User: What surface does this minibinder cover on its target, a bacterial DUF4332 domain-containing protein?

Target: MAKIIDIEGIGQAYVQKLTAIGIKTTNKLLKKGGTPKGREELVKETGISGDLILEWVNHADLYRIKGVAEEYSDLLEEAGVDTVPELAQRNPENLYAKLVEVNDMKKLVRQLPSQRQVADWVEQAKALPRQIHY

Starting binder: NLLRIVKRRRRRVKLLFRQIRYFLKKKIDSYPPGSPEYRFYTRLFERYREIRGRAFDFFQPLIARLRQ

Folding the sequences together gives this model.
Amino acid sequence: MAKIIDIEGIGQAYVQKLTAIGIKTTNKLLKKGGTPKGREELVKETGISGDLILEWVNHADLYRIKGVAEEYSDLLEEAGVDTVPELAQRNPENLYAKLVEVNDMKKLVRQLPSQRQVADWVEQAKALPRQIHY
Amino acid sequence: NLLRIVKRRRRRVKLLFRQIRYFLKKKIDSYPPGSPEYRFYTRLFERYREIRGRAFDFFQPLIARLRQ
């Protein structure tokens, strides 16, 4: 269970605003911010723009994948995968090759995931229900 | 135009902080727990998280204001 403070890109002031309205975990952020209505309510309550909220909700979505936390979600984002449904659509071998390429260029993670781990992430993603609606 | 420029700069700052995290975590991993070097880089990592939070505190209200 990840805390919203673990989402890279949220400033400390906005972590405090979300916490004050009861959103401390990525699961709660995803549940509230996964729908357009929920995001509109978050905008009203916090003053945070809706597209920033959606960016953070995307990270919270990826955290649903066992084995994916701050470093691997950042790596996936840099490889063009923002959400669980996007991950579910990827070919595992092509995704692995892209992750290797991105990390070689950008030095994002200390240890690359294995091909087996990437395939497992894709399979988990296929089994998870969609939580982000537009 | 200005909103697009600010968003691009925020993304570049995100990438920079990801690279700093890589370096610091690699340094911490290279020393035995409890060693002076491990403690030094662990404290530096906590400072890095604080600085990262302040940097994003700068961008977030700016983006919200420019979107209006």
């Amino acid at each position: 269970m990840a805390k919203i403070i673990d989402i890279e890109g949220i400033g400390q002031a906005y972590v405090q605003k979300l916490t004050a309205i009861g959103i401390k975990t990525t699961n709660k952020l995803l549940k509230k911010g996964g729908t357009p209505k929920g995001r509109e309510e978050l905008v009203k309550e916090t003053g945070i723009s809706g597209d920033l909220i959606l960016e953070w909700v995307n990270h919270a979505d990826l955290y649903r994948i066992k084995g994916v936390a701050e470093e691997y979600s950042d790596l996936l984002e840099e490889a063009g995968v923002d959400t669980v449904p996007e991950l579910a659509q990827r070919n595992p071998e092509n995704l692995y090759a892209k992750l290797v390429e991105v990390n070689d260029m950008k030095k994002l993670v200390r240890q690359l995931p294995s091909q087996r781990q990437v395939a497992d992430w894709v399979e988990q993603a296929k089994a998870l229900p969609r939580q982000i609606h537009y | 135009n200005l909103l697009r420029i600010v968003k691009r700069r925020r993304r570049r700052v995100k990438l920079l902080f990801r690279q700093i995290r890589y370096f610091l975590k690699k340094k911490i991993d290279s020393y035995p727990p409890g060693s002076p070097e491990y403690r030094f880089y662990t404290r530096l990592f906590e400072r890095y998280r604080e600085i990262r939070g302040r940097a994003f505190d700068f961008f977030q209200p700016l983006i919200a204001r420019l979107r209006q």

Advisor: Binder helix 1 lies across the target's acidic Glu8, Glu55, Asp74, Glu77 and Glu78, and reaches its Lys106–Arg110 stretch. Helix 2 covers target Gly9 through Tyr14, where a loop runs into a helix. All structures and binding effects here are computed, and would take experiments to confirm.

User: What does Gln60→Ala do in the binder?

Advisor: It gives a far better predicted binder, which becomes the parent for further substitutions. On helix 2, glutamine hydrogen-bonds to the backbone of target Gly9 and Gly11 and touches Tyr14, Leu52 and Trp56. Alanine keeps only Tyr14, but binder Phe56 and Asp57 gain contacts, so a small side chain may let the helix settle better.

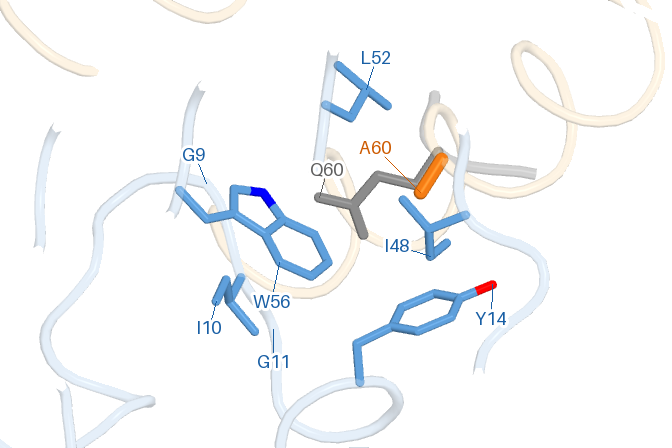
Gln60→Ala, old side chain gray and new orange, with target residues including Gly9, Tyr14 and Trp56 in blue. Dashes in these pictures mark polar contacts in a single prediction; some don't hold up in repeat predictions, and the text doesn't count them.

User: And Lys14→Arg with Gly53→Gln?

Advisor: This variant ranks far lower, with no reliable placement on the target. In the parent, Lys14 on helix 1 pairs with target Glu55 and Glu77, while Gly53 on helix 2 grazes target Gly11. Either larger residue might crowd the interface, but their effects cannot be separated.

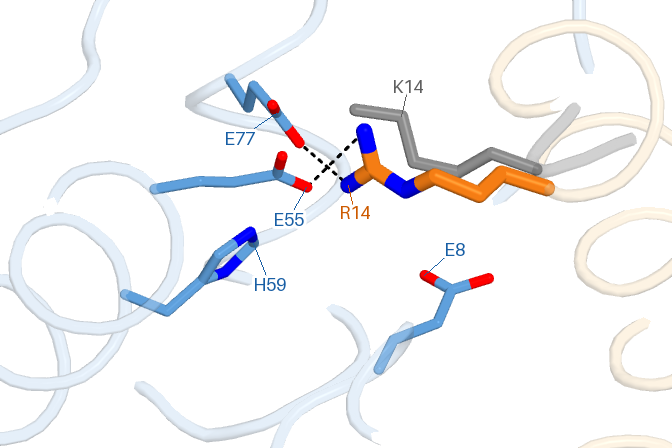
Lys14→Arg near target Glu8, Glu55, His59 and Glu77.

User: What about Gly53→Ser with Pro61→Ala?

Advisor: The modelled interaction gets stronger, and both substitutions join the parent. Ser53 hydrogen-bonds to the backbone of target Gln12. Where proline rests against target Tyr14, Ala61 offers that residue a backbone hydrogen bond. Either could help anchor helix 2, although binder Arg11 loses its salt bridge to target Glu78.

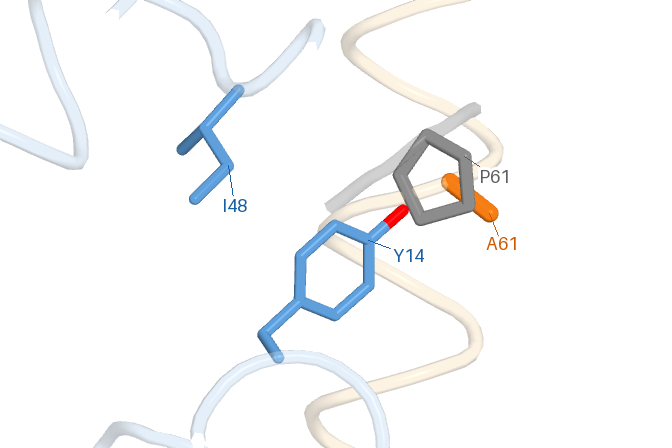
Pro61→Ala beside target Tyr14 and Ile48.

User: How does Tyr22→His with Ser53→Gly fare?

Advisor: It is a poorer predicted binder, so the parent stays. Tyr22 on helix 1 lies along target Lys107 through Arg110, whereas histidine touches Lys107 and bonds to the Val109 backbone. Gly53 gives up the hydrogen bond to target Gln12. Either change could account for the drop.

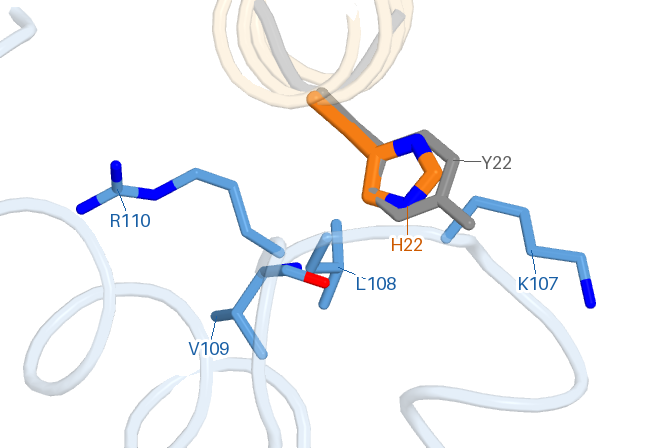
Tyr22→His against target Lys107 through Arg110.

User: What happens with Asp57→Phe?

Advisor: It is predicted to destabilize the complex greatly. Asp57 on helix 2 nestles against target Gly11, Ala13 and Tyr14 and hydrogen-bonds to the Ala13 backbone. A carboxylate suits the exposed backbone NH groups at the start of a helix, which probably explains its value. Phenylalanine touches only Tyr14, and the hydrogen bonds from binder Ser53 and Ala61 disappear too.

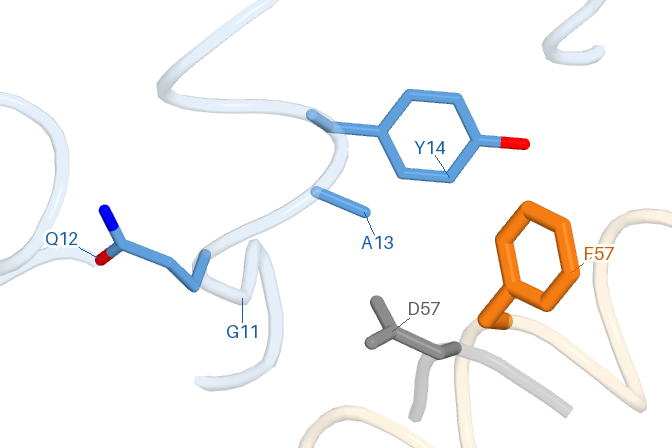
Asp57→Phe with target Gly11 through Tyr14.

User: And Asp57→Leu?

Advisor: That ranks far lower than the parent and yields no dependable bound structure. Leucine resembles aspartate in shape, but its side chain cannot hydrogen-bond to the target backbone, suggesting that shape alone is insufficient.

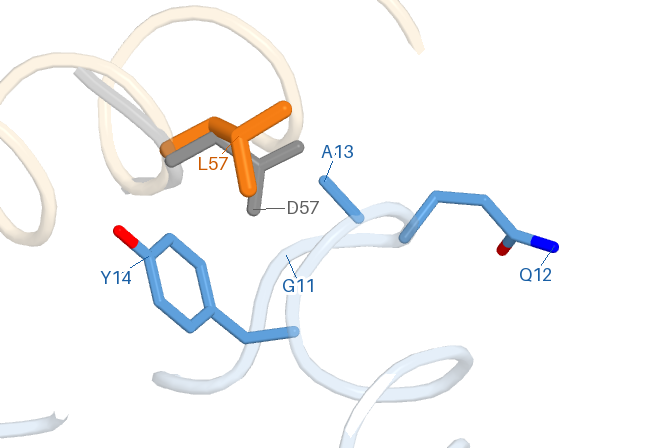
Asp57→Leu overlaid on the parent's pose, by target Gly11 through Tyr14.

User: What does Asp29→Pro do?

Advisor: The ranking is essentially unchanged, and the parent keeps aspartate. Proline loses this helix 1 position's salt bridge to target Arg110. Binder Lys25 and Lys26 form new contacts with that arginine, so either they compensate or the bridge contributes little.

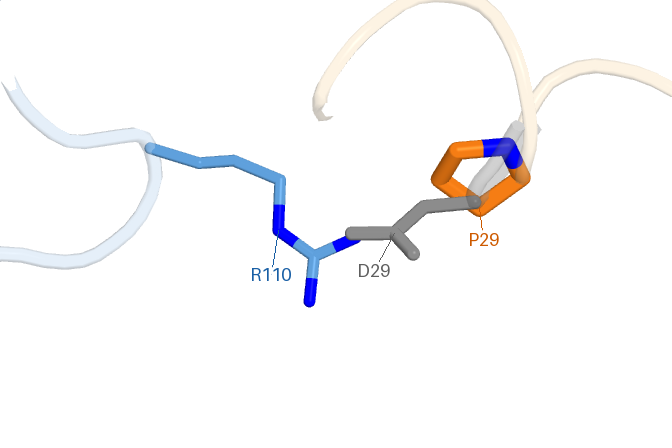
Asp29→Pro beside target Arg110.

User: How about Arg18→Asp?

Advisor: This variant is expected to be a much weaker binder. From helix 1, Arg18 forms salt bridges with target Glu8, Asp74, Glu77 and Glu78 and leans on Leu108. Aspartate still touches Leu108 but loses those bridges and puts a negative charge beside Asp74, probably turning attraction into repulsion.

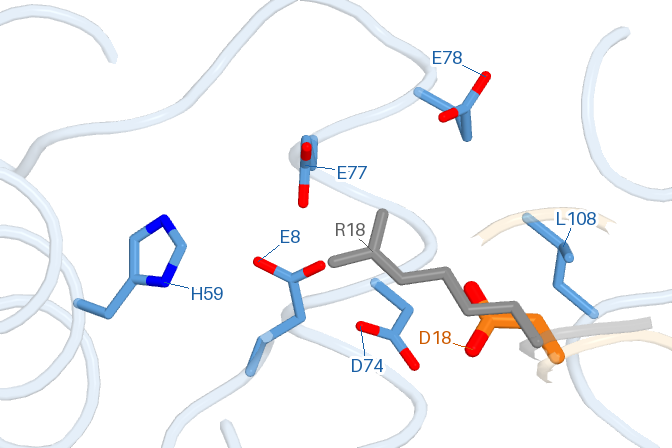
Arg18→Asp among target Glu8, Asp74, Glu77, Glu78 and Leu108.

User: And Phe56→Asp with Ala60→Ser?

Advisor: The modelled interaction stays about as strong, and neither is kept. On helix 2, Asp56 retains phenylalanine's contact with target Gly9 but not Glu8, while Ser60 touches target Tyr14 as alanine does. The ring seems dispensable in this pairing, and serine fits a preference for small residues at 60.

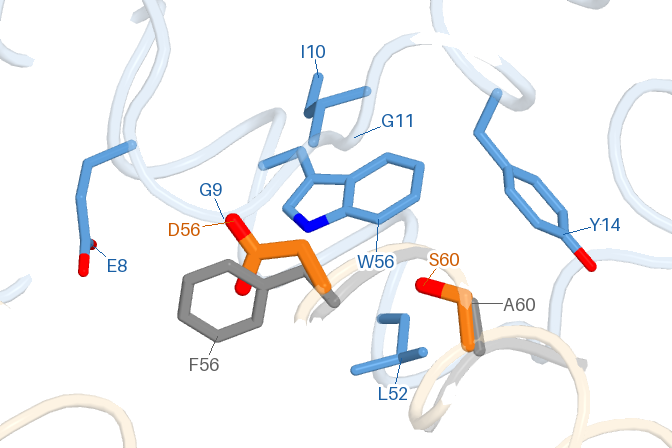
Phe56→Asp and Ala60→Ser near target Glu8, Gly9 and Tyr14.

User: What comes of Arg18→Tyr with Lys25→Tyr?

Advisor: The pair makes a far poorer predicted binder. Tyr18 still fills the acidic patch and hydrogen-bonds to target Asp74, but forms no salt bridges. Further along helix 1, Tyr25 touches target Glu71 and Arg110 without lysine's bridge to Glu71. Lost charge at 18 is a likely cause, though this variant does not isolate it.

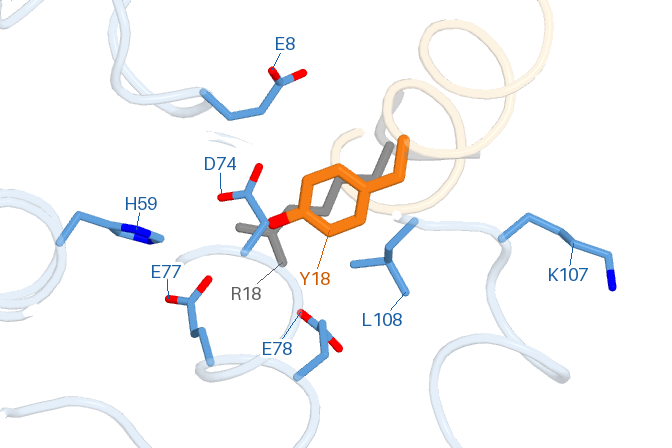
Arg18→Tyr with target Glu8, Asp74, Glu78 and Leu108.

User: What about Lys14→His?

Advisor: It ranks lower. Lysine's salt bridges to target Glu55 and Glu77 give way to a hydrogen bond with Glu8. Histidine is shorter and mostly uncharged, so it presumably serves those two acids less well.

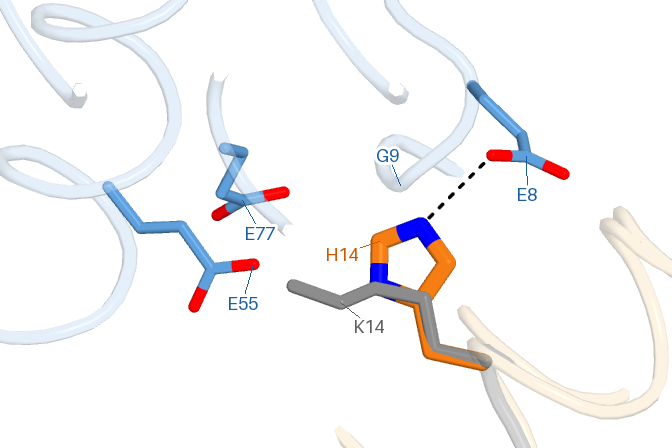
Lys14→His near target Glu8, Glu55 and Glu77.

User: And Lys26→Arg?

Advisor: Predicted binding is about the same, so lysine stays. On helix 1, arginine rests against target Arg110, which lysine only brushes. Added contact between like charges may bring little net benefit.

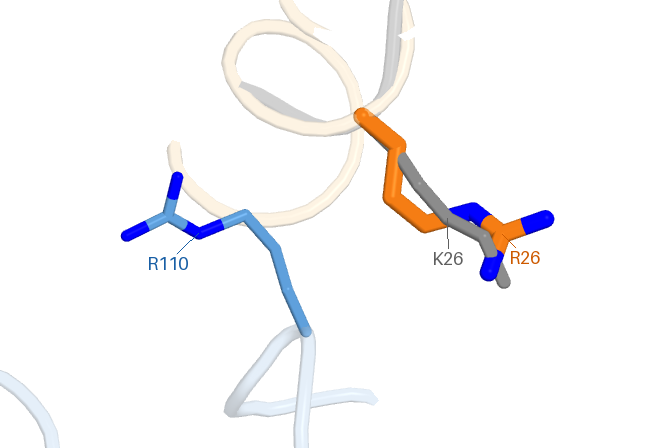
Lys26→Arg beside target Arg110.

User: How does Arg49→Asp fare?

Advisor: The modelled interaction gets much weaker, and the binder's position becomes uncertain. Arg49 on helix 2 only skims target Ile5 in the parent, so its contacts do not explain this. It pairs with target Asp6 in the starting design, hinting that nearby acids could repel an aspartate.

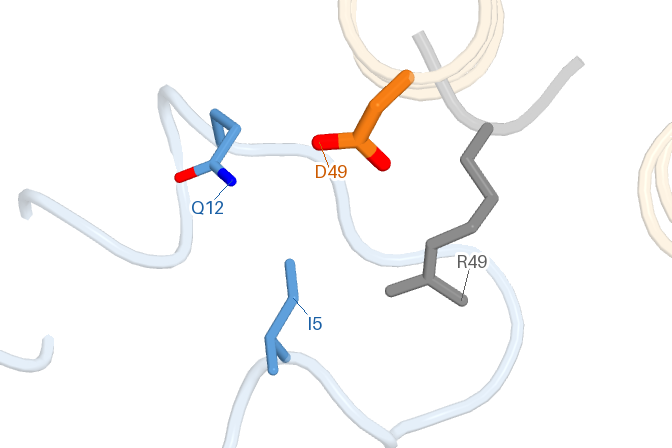
Arg49→Asp with target Ile5 and Gln12.

User: What does Tyr22→Ala with Lys25→Leu do?

Advisor: Together they are predicted to stabilize the complex, and this variant becomes the parent. Ala22 keeps contact with target Leu108 and Val109 while releasing Lys107 and Arg110. Leu25 lies against target Glu71 and Arg110, losing lysine's salt bridge to the former but also its like charge near the latter. Relieved repulsion may help, though neither substitution can be credited alone.

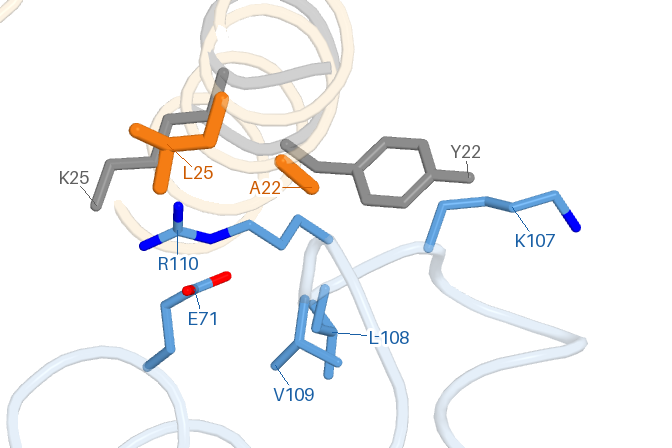
Tyr22→Ala and Lys25→Leu against target Glu71 and Lys107 through Arg110.

User: And Arg18→Ile with Asp57→Trp?

Advisor: This ranks far below the new parent, with no trustworthy bound arrangement. The hydrophobic replacements can reproduce neither Arg18's salt bridges nor Asp57's backbone hydrogen bonds, which now reach target Gln12, Ala13 and Tyr14. Both helices probably lose an anchor.

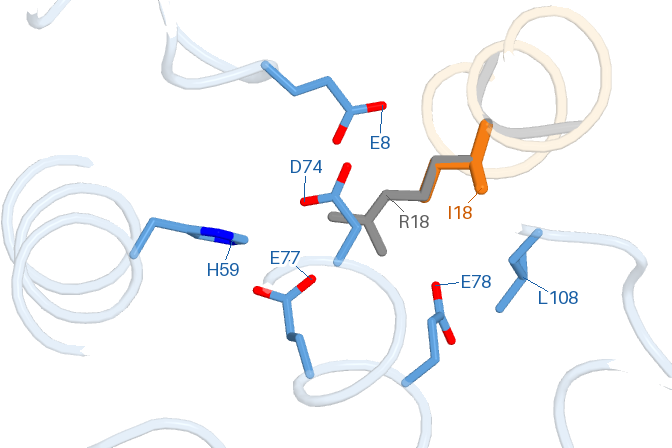
Arg18→Ile overlaid on the parent's pose, among target Glu8, Asp74, Glu77 and Glu78.

User: What about Asp57→Pro?

Advisor: It is expected to be a far weaker binder, and no convincing pose emerges. Proline has no carboxylate to cap the target helix and may also distort the binder's own.

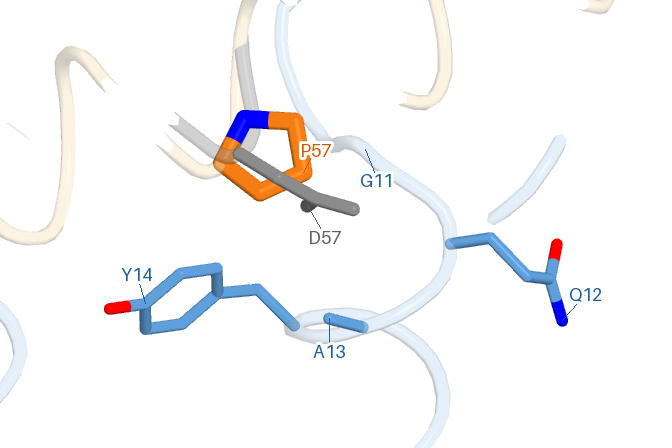
Asp57→Pro overlaid on the parent's pose, beside target Gly11 through Tyr14.

User: Which design ranks highest overall?

Advisor: The one carrying Tyr22→Ala, Lys25→Leu, Gly53→Ser, Gln60→Ala and Pro61→Ala. It is a far better predicted binder than the start, with a confidently modelled interface.

Final binder: NLLRIVKRRRRRVKLLFRQIRAFLLKKIDSYPPGSPEYRFYTRLFERYREIRSRAFDFFAALIARLRQ

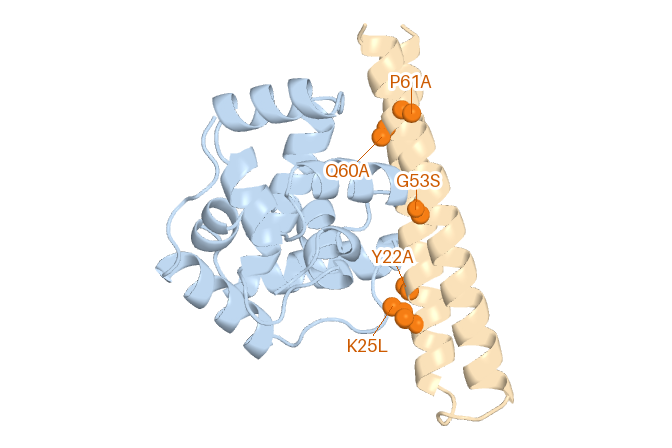
The final complex, target pale blue and binder pale orange, with side chains that differ from the start as orange spheres.

User: What does this target want from a binder?

Advisor: The predictions favor two polar anchors: binder Arg18 among target Glu8, Asp74, Glu77 and Glu78, and binder Asp57 against the backbone of target Gln12 through Tyr14. They also favor keeping binder Lys14, between target Glu55 and Glu77, and binder Arg49, which pairs with target Glu70 in the final design.

Elsewhere on the binder, they favor a small residue at 60, Ser53 together with Ala61, and Ala22 together with Leu25. Positions 26, 29 and 56 appear tolerant of the substitutions tried. The changes to avoid, by these predictions, are hydrophobic residues at 57, loss of positive charge at 14 or 18, and an acid at 49.